The target is a YlbF family regulator from Bacillota, and the sequence used may represent one domain of it. Its binding site is mostly helical and mixes hydrophobic, polar and charged side chains.

Target sequence: MFFEFKEGSFLALIEKAKELGREIKNSSEYQDLKKKEQGLSDDPEAKEILEQVQQVQQQLESAQNMGMQPDQEQINQFNELRQQMHQNDTVSAFAQAQQDLNELMKQVNQAITDGIEEASEDTE

The starting design is a 90-residue helical minibinder: MSEREKKEAKEIFELLREINQILREFKEAGGKNAAYYMGRFEAVASRLERLLEEIKKRPQSEKSESIVDYAEFSLELGEMFLTFLIRHPN

A model of the two together, with the target as the first chain:
């Protein structure tokens, strides 16, 4: 009895985790991000902005990984690219969709934690 | 920059280095073990967000403000890359 219950509980847990993954993929946040990502693919100006951001970010990360702080000119250049990124409607929409999905994922993680802690509070 | 601002900037760059290390490890893992890397990323990102929030409660020099802006943008880009790795595993 408890051997089958224990094995059945493990399989049920894994199946619930797969269901959660499917619901995340089906969420409006995930689907909106996918749509906005296609919008980037169709917008050469947006892609150029993101390519420039990536190039400057790589330079700054190399300095940081060597224990060096970036100089003020590099920081200013990076921050100016942020303004261009947010002024472009396509990039801005993609960034917002990204924030929405990240917020959903934070809420899912918190709900998992809440479920674990509720059981602990019951036994204390 | 004041000595307080220099110390805070150093802390910001240390947290950003941790974030970059987590993202490199996740990329090297081919996007596998996403829950593990997301958890590590979120833990460090939350520490950085709290630090930036506390710094912004006070008037800052222009140099400190630019570093704070840089850190916020780096977080935004880090989250974009994290999600890209999840959606496009190798």
């Amino acid at each position: 009895m408890f051997f089958e219950f224990k094995e059945g509980s493990f399989l049920a847990l894994i199946e619930k985790a797969k269901e959660l993954g499917r619901e995340i993929k089906n969420s409006s946040e995930y689907q909106d991000l996918k749509k906005k990502e296609q919008g980037l693919s169709d917008d050469p100006e947006a892609k150029e902005i993101l390519e420039q951001v990536q190039q400057v970010q790589q330079q700054l990360e190399s300095a940081q990984n060597m224990g060096m702080q970036p100089d003020q000119e590099q920081i200013n250049q990076f921050n100016e690219l942020r303004q261009q990124m947010h002024q472009n409607d396509t990039v801005s929409a993609f960034a917002q969709a990204q924030q929405d999905l990240n917020e959903l994922m934070k809420q899912v993680n918190q709900a998992i934690t809440d479920g674990i802690e509720e059981a602990s509070e019951d036994t204390e | 920059m004041s000595e307080r601002e220099k110390k805070e900037a150093k802390e910001i760059f240390e947290l950003l280095r941790e974030i970059n290390q987590i993202l490199r490890e996740f990329k090297e893992a081919g996007g596998k073990n996403a829950a593990y890397y997301m958890g590590r990323f979120e833990a460090v990102a939350s520490r950085l967000e709290r630090l930036l929030e506390e710094i912004k409660k006070r008037p800052q020099s222009e140099k400190s403000e630019s570093i704070v802006d840089y850190a916020e943008f780096s977080l935004e880009l880090g989250e974009m890359f994290l999600t890209f790795l999840i959606r496009h595993p190798n």

All structures and outcomes are computed rather than measured, so every effect on binding is a prediction. Each variant is built on and compared with the baseline, the best design so far. Mutated residues belong to the binder, and their contact partners belong to the target.

## Variant 1: positions 13 and 74

Phenylalanine 13 to aspartate is paired with serine 74 to aspartate. Phe13 rests against target Gln64, Gln69 and Pro70, while Ser74 grazes Phe78. The predicted effect is strongly unfavorable for binding, and both mutations are dropped. No reliable complex emerges. Losing an aromatic contact and placing a charge beside Phe78 could each be responsible.

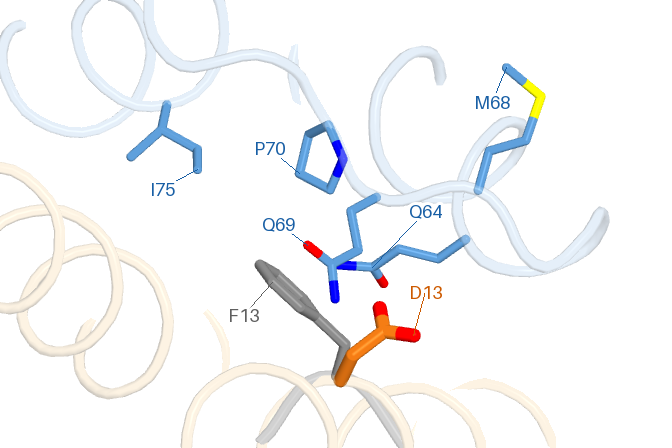
Phenylalanine 13 to aspartate, overlaid on the baseline pose near Gln64, Gln69 and Pro70, with the old side chain gray, the new one orange and target residues blue. Each close-up shows one of several predicted models, with close polar atoms joined by dashes; the description keeps to bonds found in a majority of the models.

## Variant 2: position 76

Glutamate 76 to lysine replaces a residue that forms a salt bridge with target Arg82 and a hydrogen bond with His86. The swap is expected to leave a weaker binder and is discarded. The binding pose becomes uncertain, probably because a positive charge now faces Arg82.

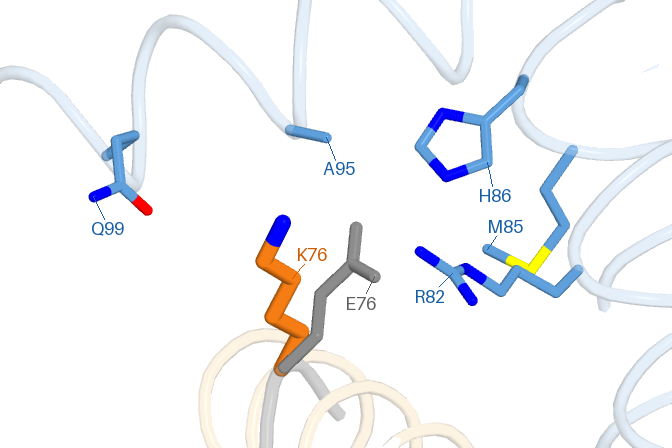
Glutamate 76 to lysine, with target Arg82, Met85 and His86.

## Variant 3: position 77

Leucine 77 to histidine alters a side chain nestled among target Val53, Gln57, Phe78 and Met85. In the model, this mutant looks like a large step backward, and leucine stays. No dependable pose is found. A polar, flat imidazole likely suits this largely hydrophobic pocket poorly.

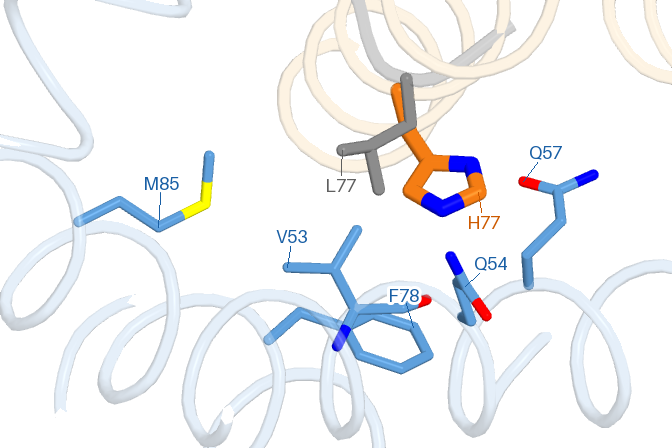
Leucine 77 to histidine, with target Val53, Gln57, Phe78 and Met85.

## Variant 4: position 20

Asparagine 20 to arginine changes a first-helix residue lying against target Glu61. Introduced into the baseline, it boosts predicted binding and is carried forward. Arg20 keeps that contact, adding a salt bridge to Glu61 and a hydrogen bond to Gln64. Its reach and complementary charge plausibly explain the gain. Binder Met80 and His88 also acquire hydrogen bonds, to Gln98 and Glu37 respectively.

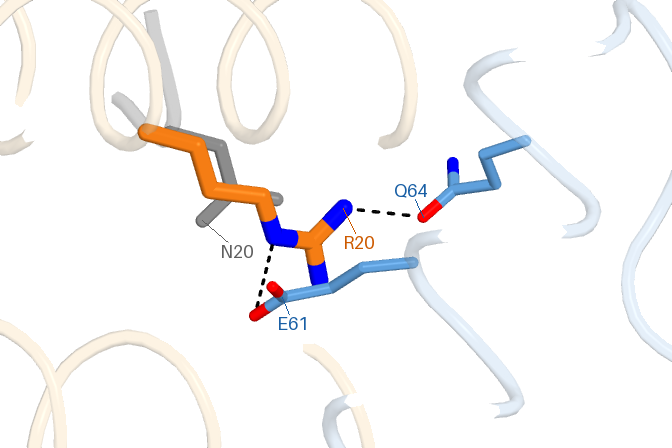
Asparagine 20 to arginine, with target Glu61 and Gln64.

## Variant 5: positions 49 and 87

Glutamate 49 to aspartate accompanies arginine 87 to tyrosine. Glu49 has no lasting target contact, whereas Arg87 touches Tyr30, Leu33 and Lys34 and pairs with Glu37. Relative to the baseline, predicted complex formation seems unaffected, and neither mutation is kept. Asp49 stays clear of the target, and Tyr87 contacts Tyr30 and Leu101. The new packing may offset the lost salt bridge.

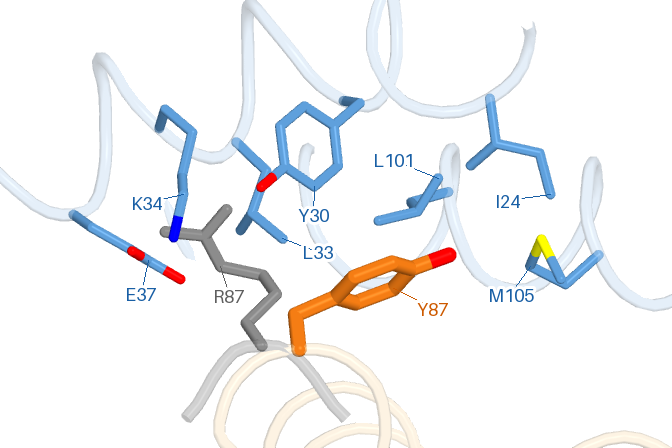
Arginine 87 to tyrosine, with target Tyr30, Leu33, Lys34, Glu37 and Leu101.

## Variant 6: position 72

Glutamate 72 to aspartate shortens a side chain that forms a salt bridge with target Arg82. The computed effect is neutral, so the baseline stands. Asp72 only brushes Arg82, suggesting that this bridge contributes little. Target Gln64 also trades its hydrogen bond with binder Tyr70 for a backbone one with binder Phe13.

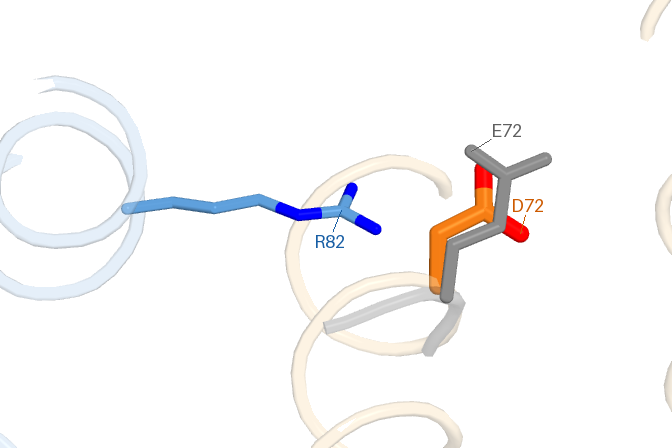
Glutamate 72 to aspartate, with target Arg82.

## Variant 7: position 73

Phenylalanine 73 to glycine removes a ring contacting target Val53, Phe78, Leu81, Arg82 and Met85. The swap is predicted to give a stronger binder and joins the baseline. Gly73 has only marginal contact with Phe78 and Arg82. Binder Met80 and Thr83 gain packing against Ala95 and Gln98 respectively, while Tyr70 and Met80 each lose a hydrogen bond. The contacts do not readily explain the gain, although removing bulk may let the helix seat better.

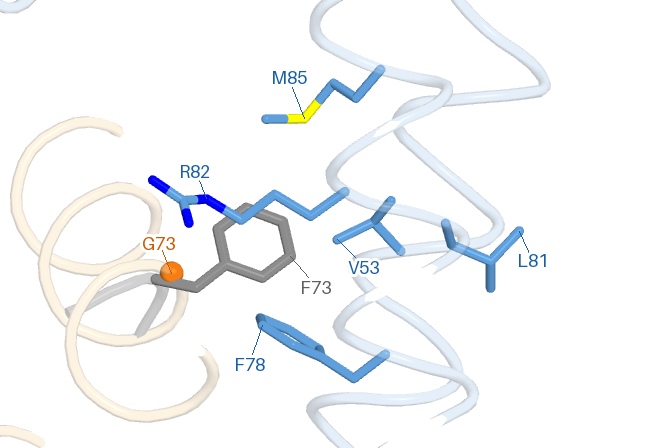
Phenylalanine 73 to glycine, with target Val53, Phe78, Leu81, Arg82 and Met85.

## Variant 8: positions 35 and 63

Alanine 35 to leucine comes with lysine 63 to glutamate. Ala35 makes no steady target contact, and Lys63 leans on Gln72. The double mutant looks like an improvement in the model, and both mutations are retained. Leu35 lightly touches Met105, Asn109 and Ile112, and Glu63 stays against Gln72. Binder Ser66 gains a hydrogen bond to Asn76, and Met80 regains its backbone bond to Gln98. Added hydrophobic coverage may help, but neither mutation can be credited alone.

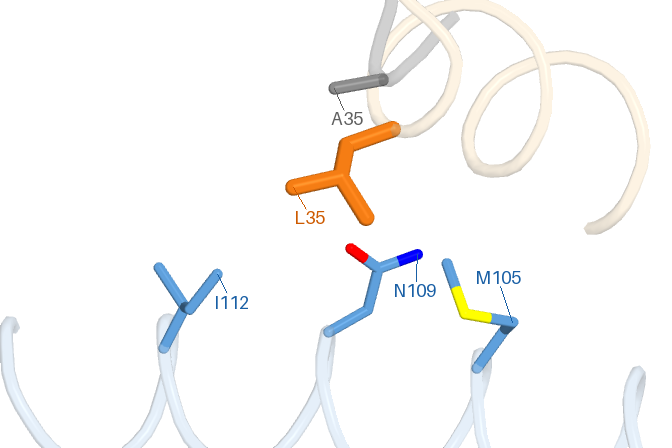
Alanine 35 to leucine, with target Met105, Asn109 and Ile112.

## Variant 9: positions 67 and 72

Isoleucine 67 to valine is combined with glutamate 72 to phenylalanine. Ile67 skims target Gln72 and Ile75, and Glu72 now only skims Arg82. Placed in the baseline, the pair leaves predicted binding essentially unaltered and is not adopted. Both replacements make the same faint contacts, consistent with tolerant positions at the rim.

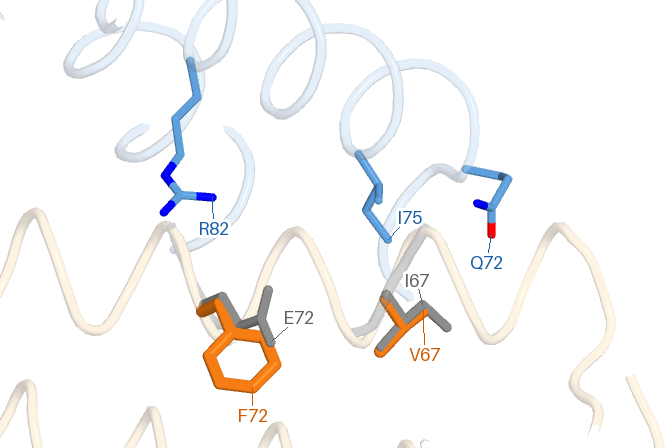
Isoleucine 67 to valine and glutamate 72 to phenylalanine, with target Gln72, Ile75 and Arg82.

## Variant 10: positions 42 and 70

Glutamate 42 to alanine is made alongside tyrosine 70 to serine. Glu42 forms a salt bridge with target Lys106, while Tyr70 lies against Leu60 and Phe78 and makes a backbone hydrogen bond with Asn79. Relative to the baseline, the pair is predicted to strongly disfavor complex formation and is rejected. The model cannot place the binder reliably. Loss of the ring's hydrophobic packing is a plausible cause, though the salt bridge disappears too.

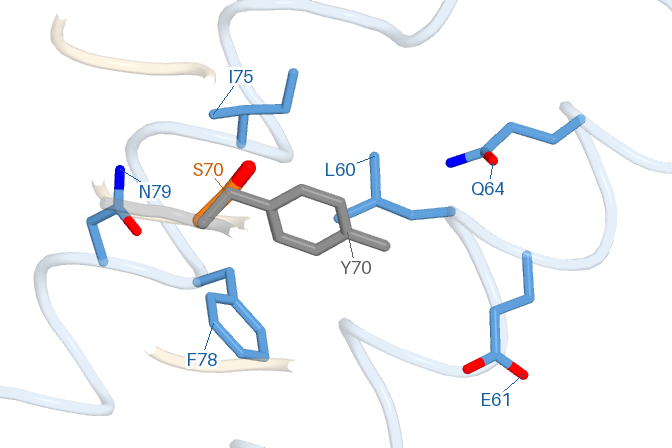
Tyrosine 70 to serine, overlaid on the baseline pose near target Leu60, Gln64, Phe78 and Asn79.

## Variant 11: positions 83 and 87

Threonine 83 to valine is paired with arginine 87 to methionine. Thr83 hydrogen-bonds to target Gln98 and touches Asn102. Arg87 contacts Tyr30, Leu33, Lys34 and Leu101 and pairs with Glu37. The predicted effect is favorable, and both mutations enter the baseline. Val83 sits against Gln98, Leu101 and Asn102, Met87 preserves the arginine's packing without its salt bridge, and binder Met80 reaches Phe94. Together, the nonpolar side chains appear to suit the surface around Leu101 better.

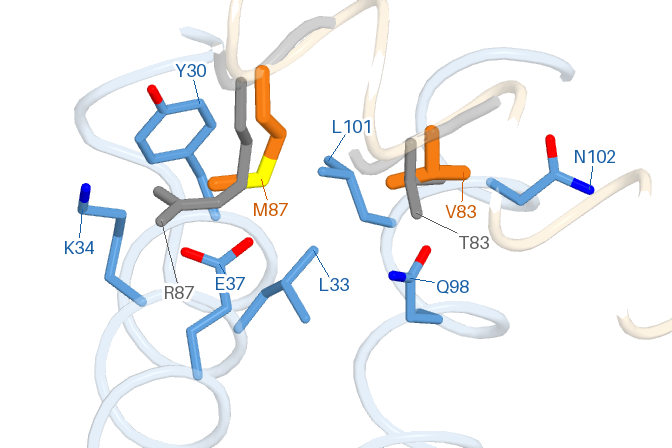
Arginine 87 to methionine and threonine 83 to valine, with target Tyr30, Leu33, Gln98, Leu101 and Asn102.

## Variant 12: position 70

Tyrosine 70 to phenylalanine removes the hydroxyl from a residue that contacts target Leu60, Phe78 and Asn79 and again hydrogen-bonds to Gln64. The swap is expected to weaken binding, so tyrosine stays. Phe70 keeps the other contacts and adds Pro70 and Ile75, but cannot make the bond to Gln64. The hydroxyl may matter, although variants 6 and 7 lose that bond without a net penalty.

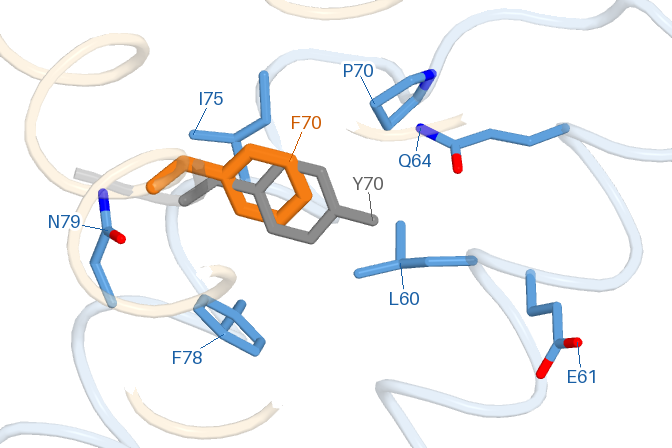
Tyrosine 70 to phenylalanine, with target Leu60, Gln64, Pro70, Ile75 and Phe78.

## Variant 13: positions 74 and 82

Serine 74 to glutamine accompanies leucine 82 to lysine. Ser74 is in slight contact with target Gln57 and Phe78, as is Leu82 with Asn102. The modeled mutant looks about even with the baseline and is set aside. Gln74 hydrogen-bonds to Gln57 and rests on Phe78, and Lys82 hydrogen-bonds to Asn102. The first helix adds contacts too, but losses at binder Arg20, Glu63 and Tyr70 may cancel these gains.

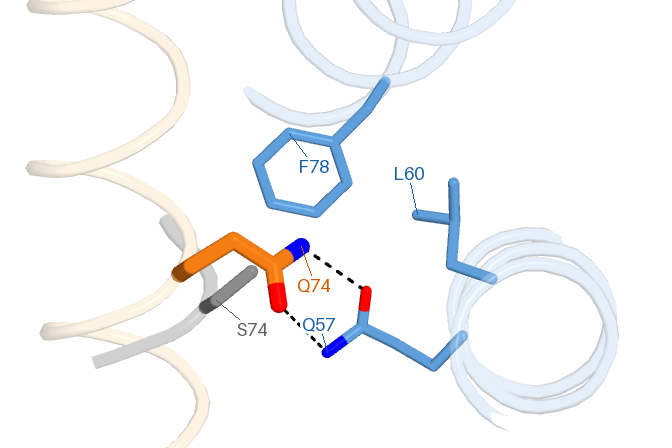
Serine 74 to glutamine, with target Gln57, Leu60 and Phe78.

## Variant 14: positions 69 and 70

Aspartate 69 to threonine is combined with tyrosine 70 to phenylalanine. Asp69 grazes target Asn79 and Arg82, while Tyr70 contacts Leu60, Gln64, Phe78 and Asn79. Introduced into the baseline, the pair impairs predicted binding and is dropped. Thr69 settles against Asn79 and Phe70 reaches Ile75, but the bonds from position 70 to Gln64 and from binder Ser66 to Asn76 vanish. Given variant 12, the phenylalanine is the likelier cause.

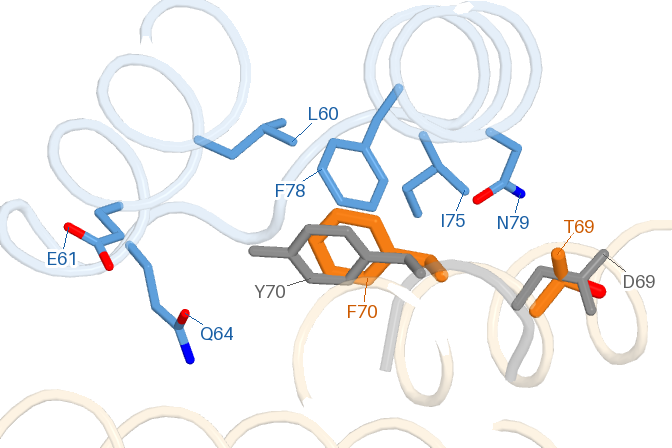
Tyrosine 70 to phenylalanine and aspartate 69 to threonine, with target Leu60, Gln64, Phe78 and Asn79.

## Variant 15: position 42

Glutamate 42 to aspartate shortens the salt-bridge partner of target Lys106. Predicted complex formation seems unchanged relative to the baseline, which is kept. Asp42 retains the charge but hardly reaches Lys106. The bridge thus appears dispensable, pointing toward Tyr70 as the more important loss in variant 10.

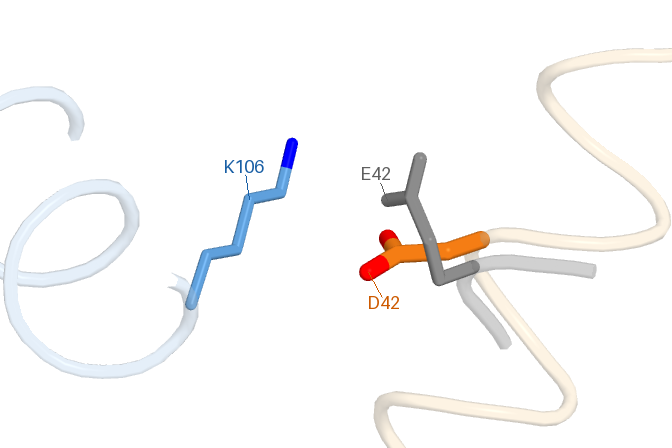
Glutamate 42 to aspartate, with target Lys106.

## Variant 16: position 10

Lysine 10 to asparagine changes a first-helix residue with no persistent target contact. The computed effect is neutral, and lysine remains. Asn10 makes no lasting contact either, which likely explains the indifference.

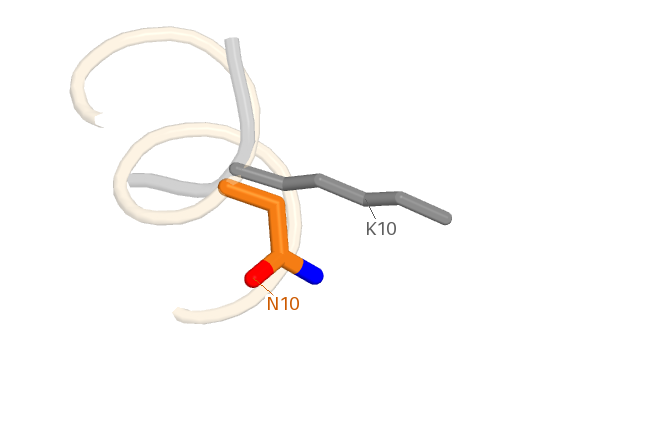
Lysine 10 to asparagine, with no target residue close enough to draw.

## Variant 17: position 83

Valine 83 to arginine enlarges a residue set against target Gln98, Leu101 and Asn102. The swap is predicted to yield a weaker binder and is not kept. Arg83 preserves those contacts and adds a hydrogen bond to Asn102, but binder Met87 loses Leu101. The long, charged side chain probably crowds this patch.

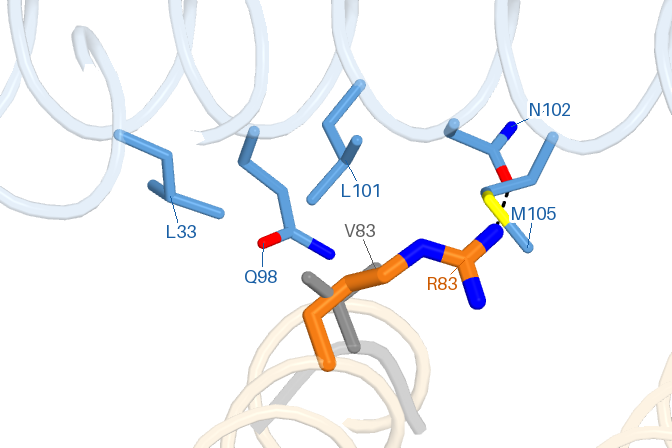
Valine 83 to arginine, with target Gln98, Leu101 and Asn102.

## Variant 18: position 76

Glutamate 76 to arginine reverses the charge of the residue bonded to target Arg82 and His86. In the model, the mutant looks like a step backward, and glutamate stays. Arg76 loses both interactions and merely brushes Arg82. As with lysine, repulsion likely replaces attraction.

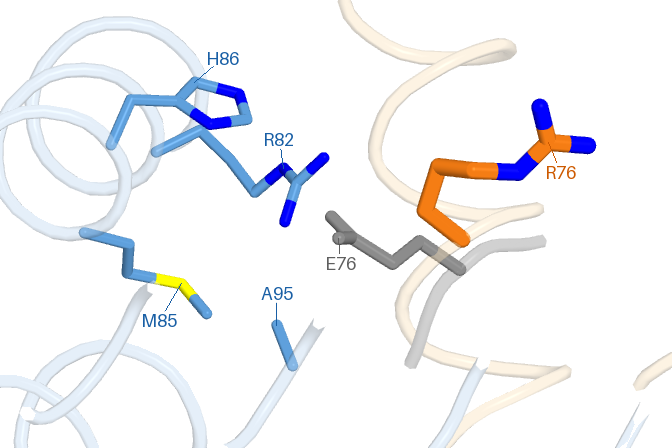
Glutamate 76 to arginine, with target Arg82, Met85 and His86.

## Variant 19: position 63

Glutamate 63 to alanine trims a side chain resting on target Gln72. Placed in the baseline, it does not appreciably alter predicted binding and is not adopted. Ala63 keeps only faint contact with Gln72, suggesting that the glutamate itself contributes little.

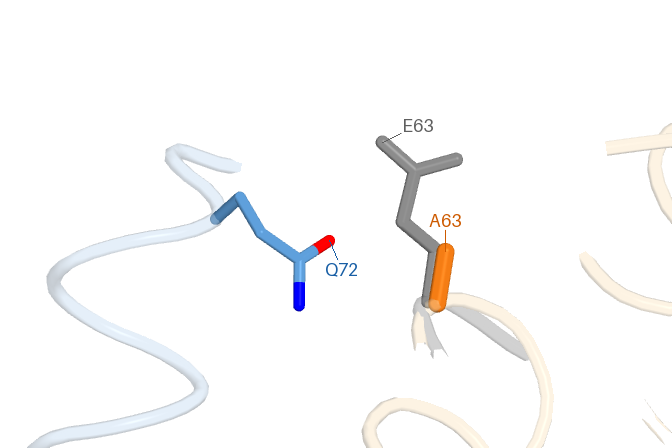
Glutamate 63 to alanine, with target Gln72.

## Final design and target preferences

The best design is variant 11, which differs from the start by Arg20, Leu35, Glu63, Gly73, Val83 and Met87. It is predicted to bind far better than the starting design, with a confidently modeled interface.

Final sequence: MSEREKKEAKEIFELLREIRQILREFKEAGGKNALYYMGRFEAVASRLERLLEEIKKRPQSEESESIVDYAEGSLELGEMFLVFLIMHPN

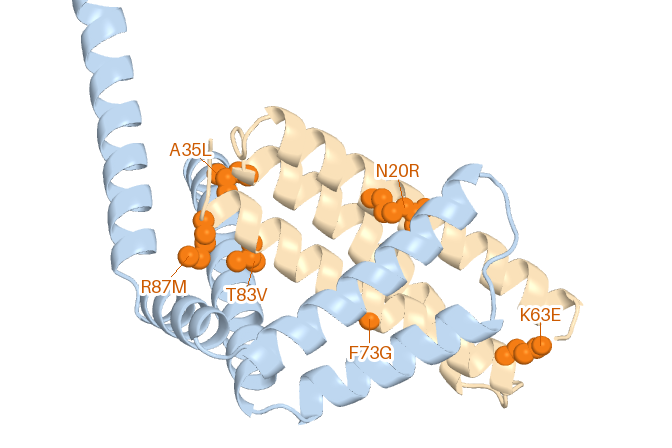
The final complex, with the target pale blue, the binder pale orange and side chains that differ from the start as orange spheres.

The predictions favor an interface carried by the binder's third helix. Position 77 suits a hydrophobic leucine in the Val53, Phe78 and Met85 pocket, and position 70 suits tyrosine beside Leu60 and Gln64. Position 76 calls for an acidic side chain facing Arg82 and His86, while position 73 does better with glycine than phenylalanine. Compact Val83 and flexible Met87 are favored together around target Leu101, next to binder Met80 against Phe94 and Gln98.

On the first helix, the predictions favor Arg20 opposite target Glu61. Phe13 and Leu35 are worth keeping, though neither is tested alone. Binder positions 10, 42, 49, 63, 67 and 72 appear more tolerant. The changes to avoid are a positive charge at 76, histidine at 77, arginine at 83, phenylalanine or probably serine at 70, and paired aspartates at 13 and 74.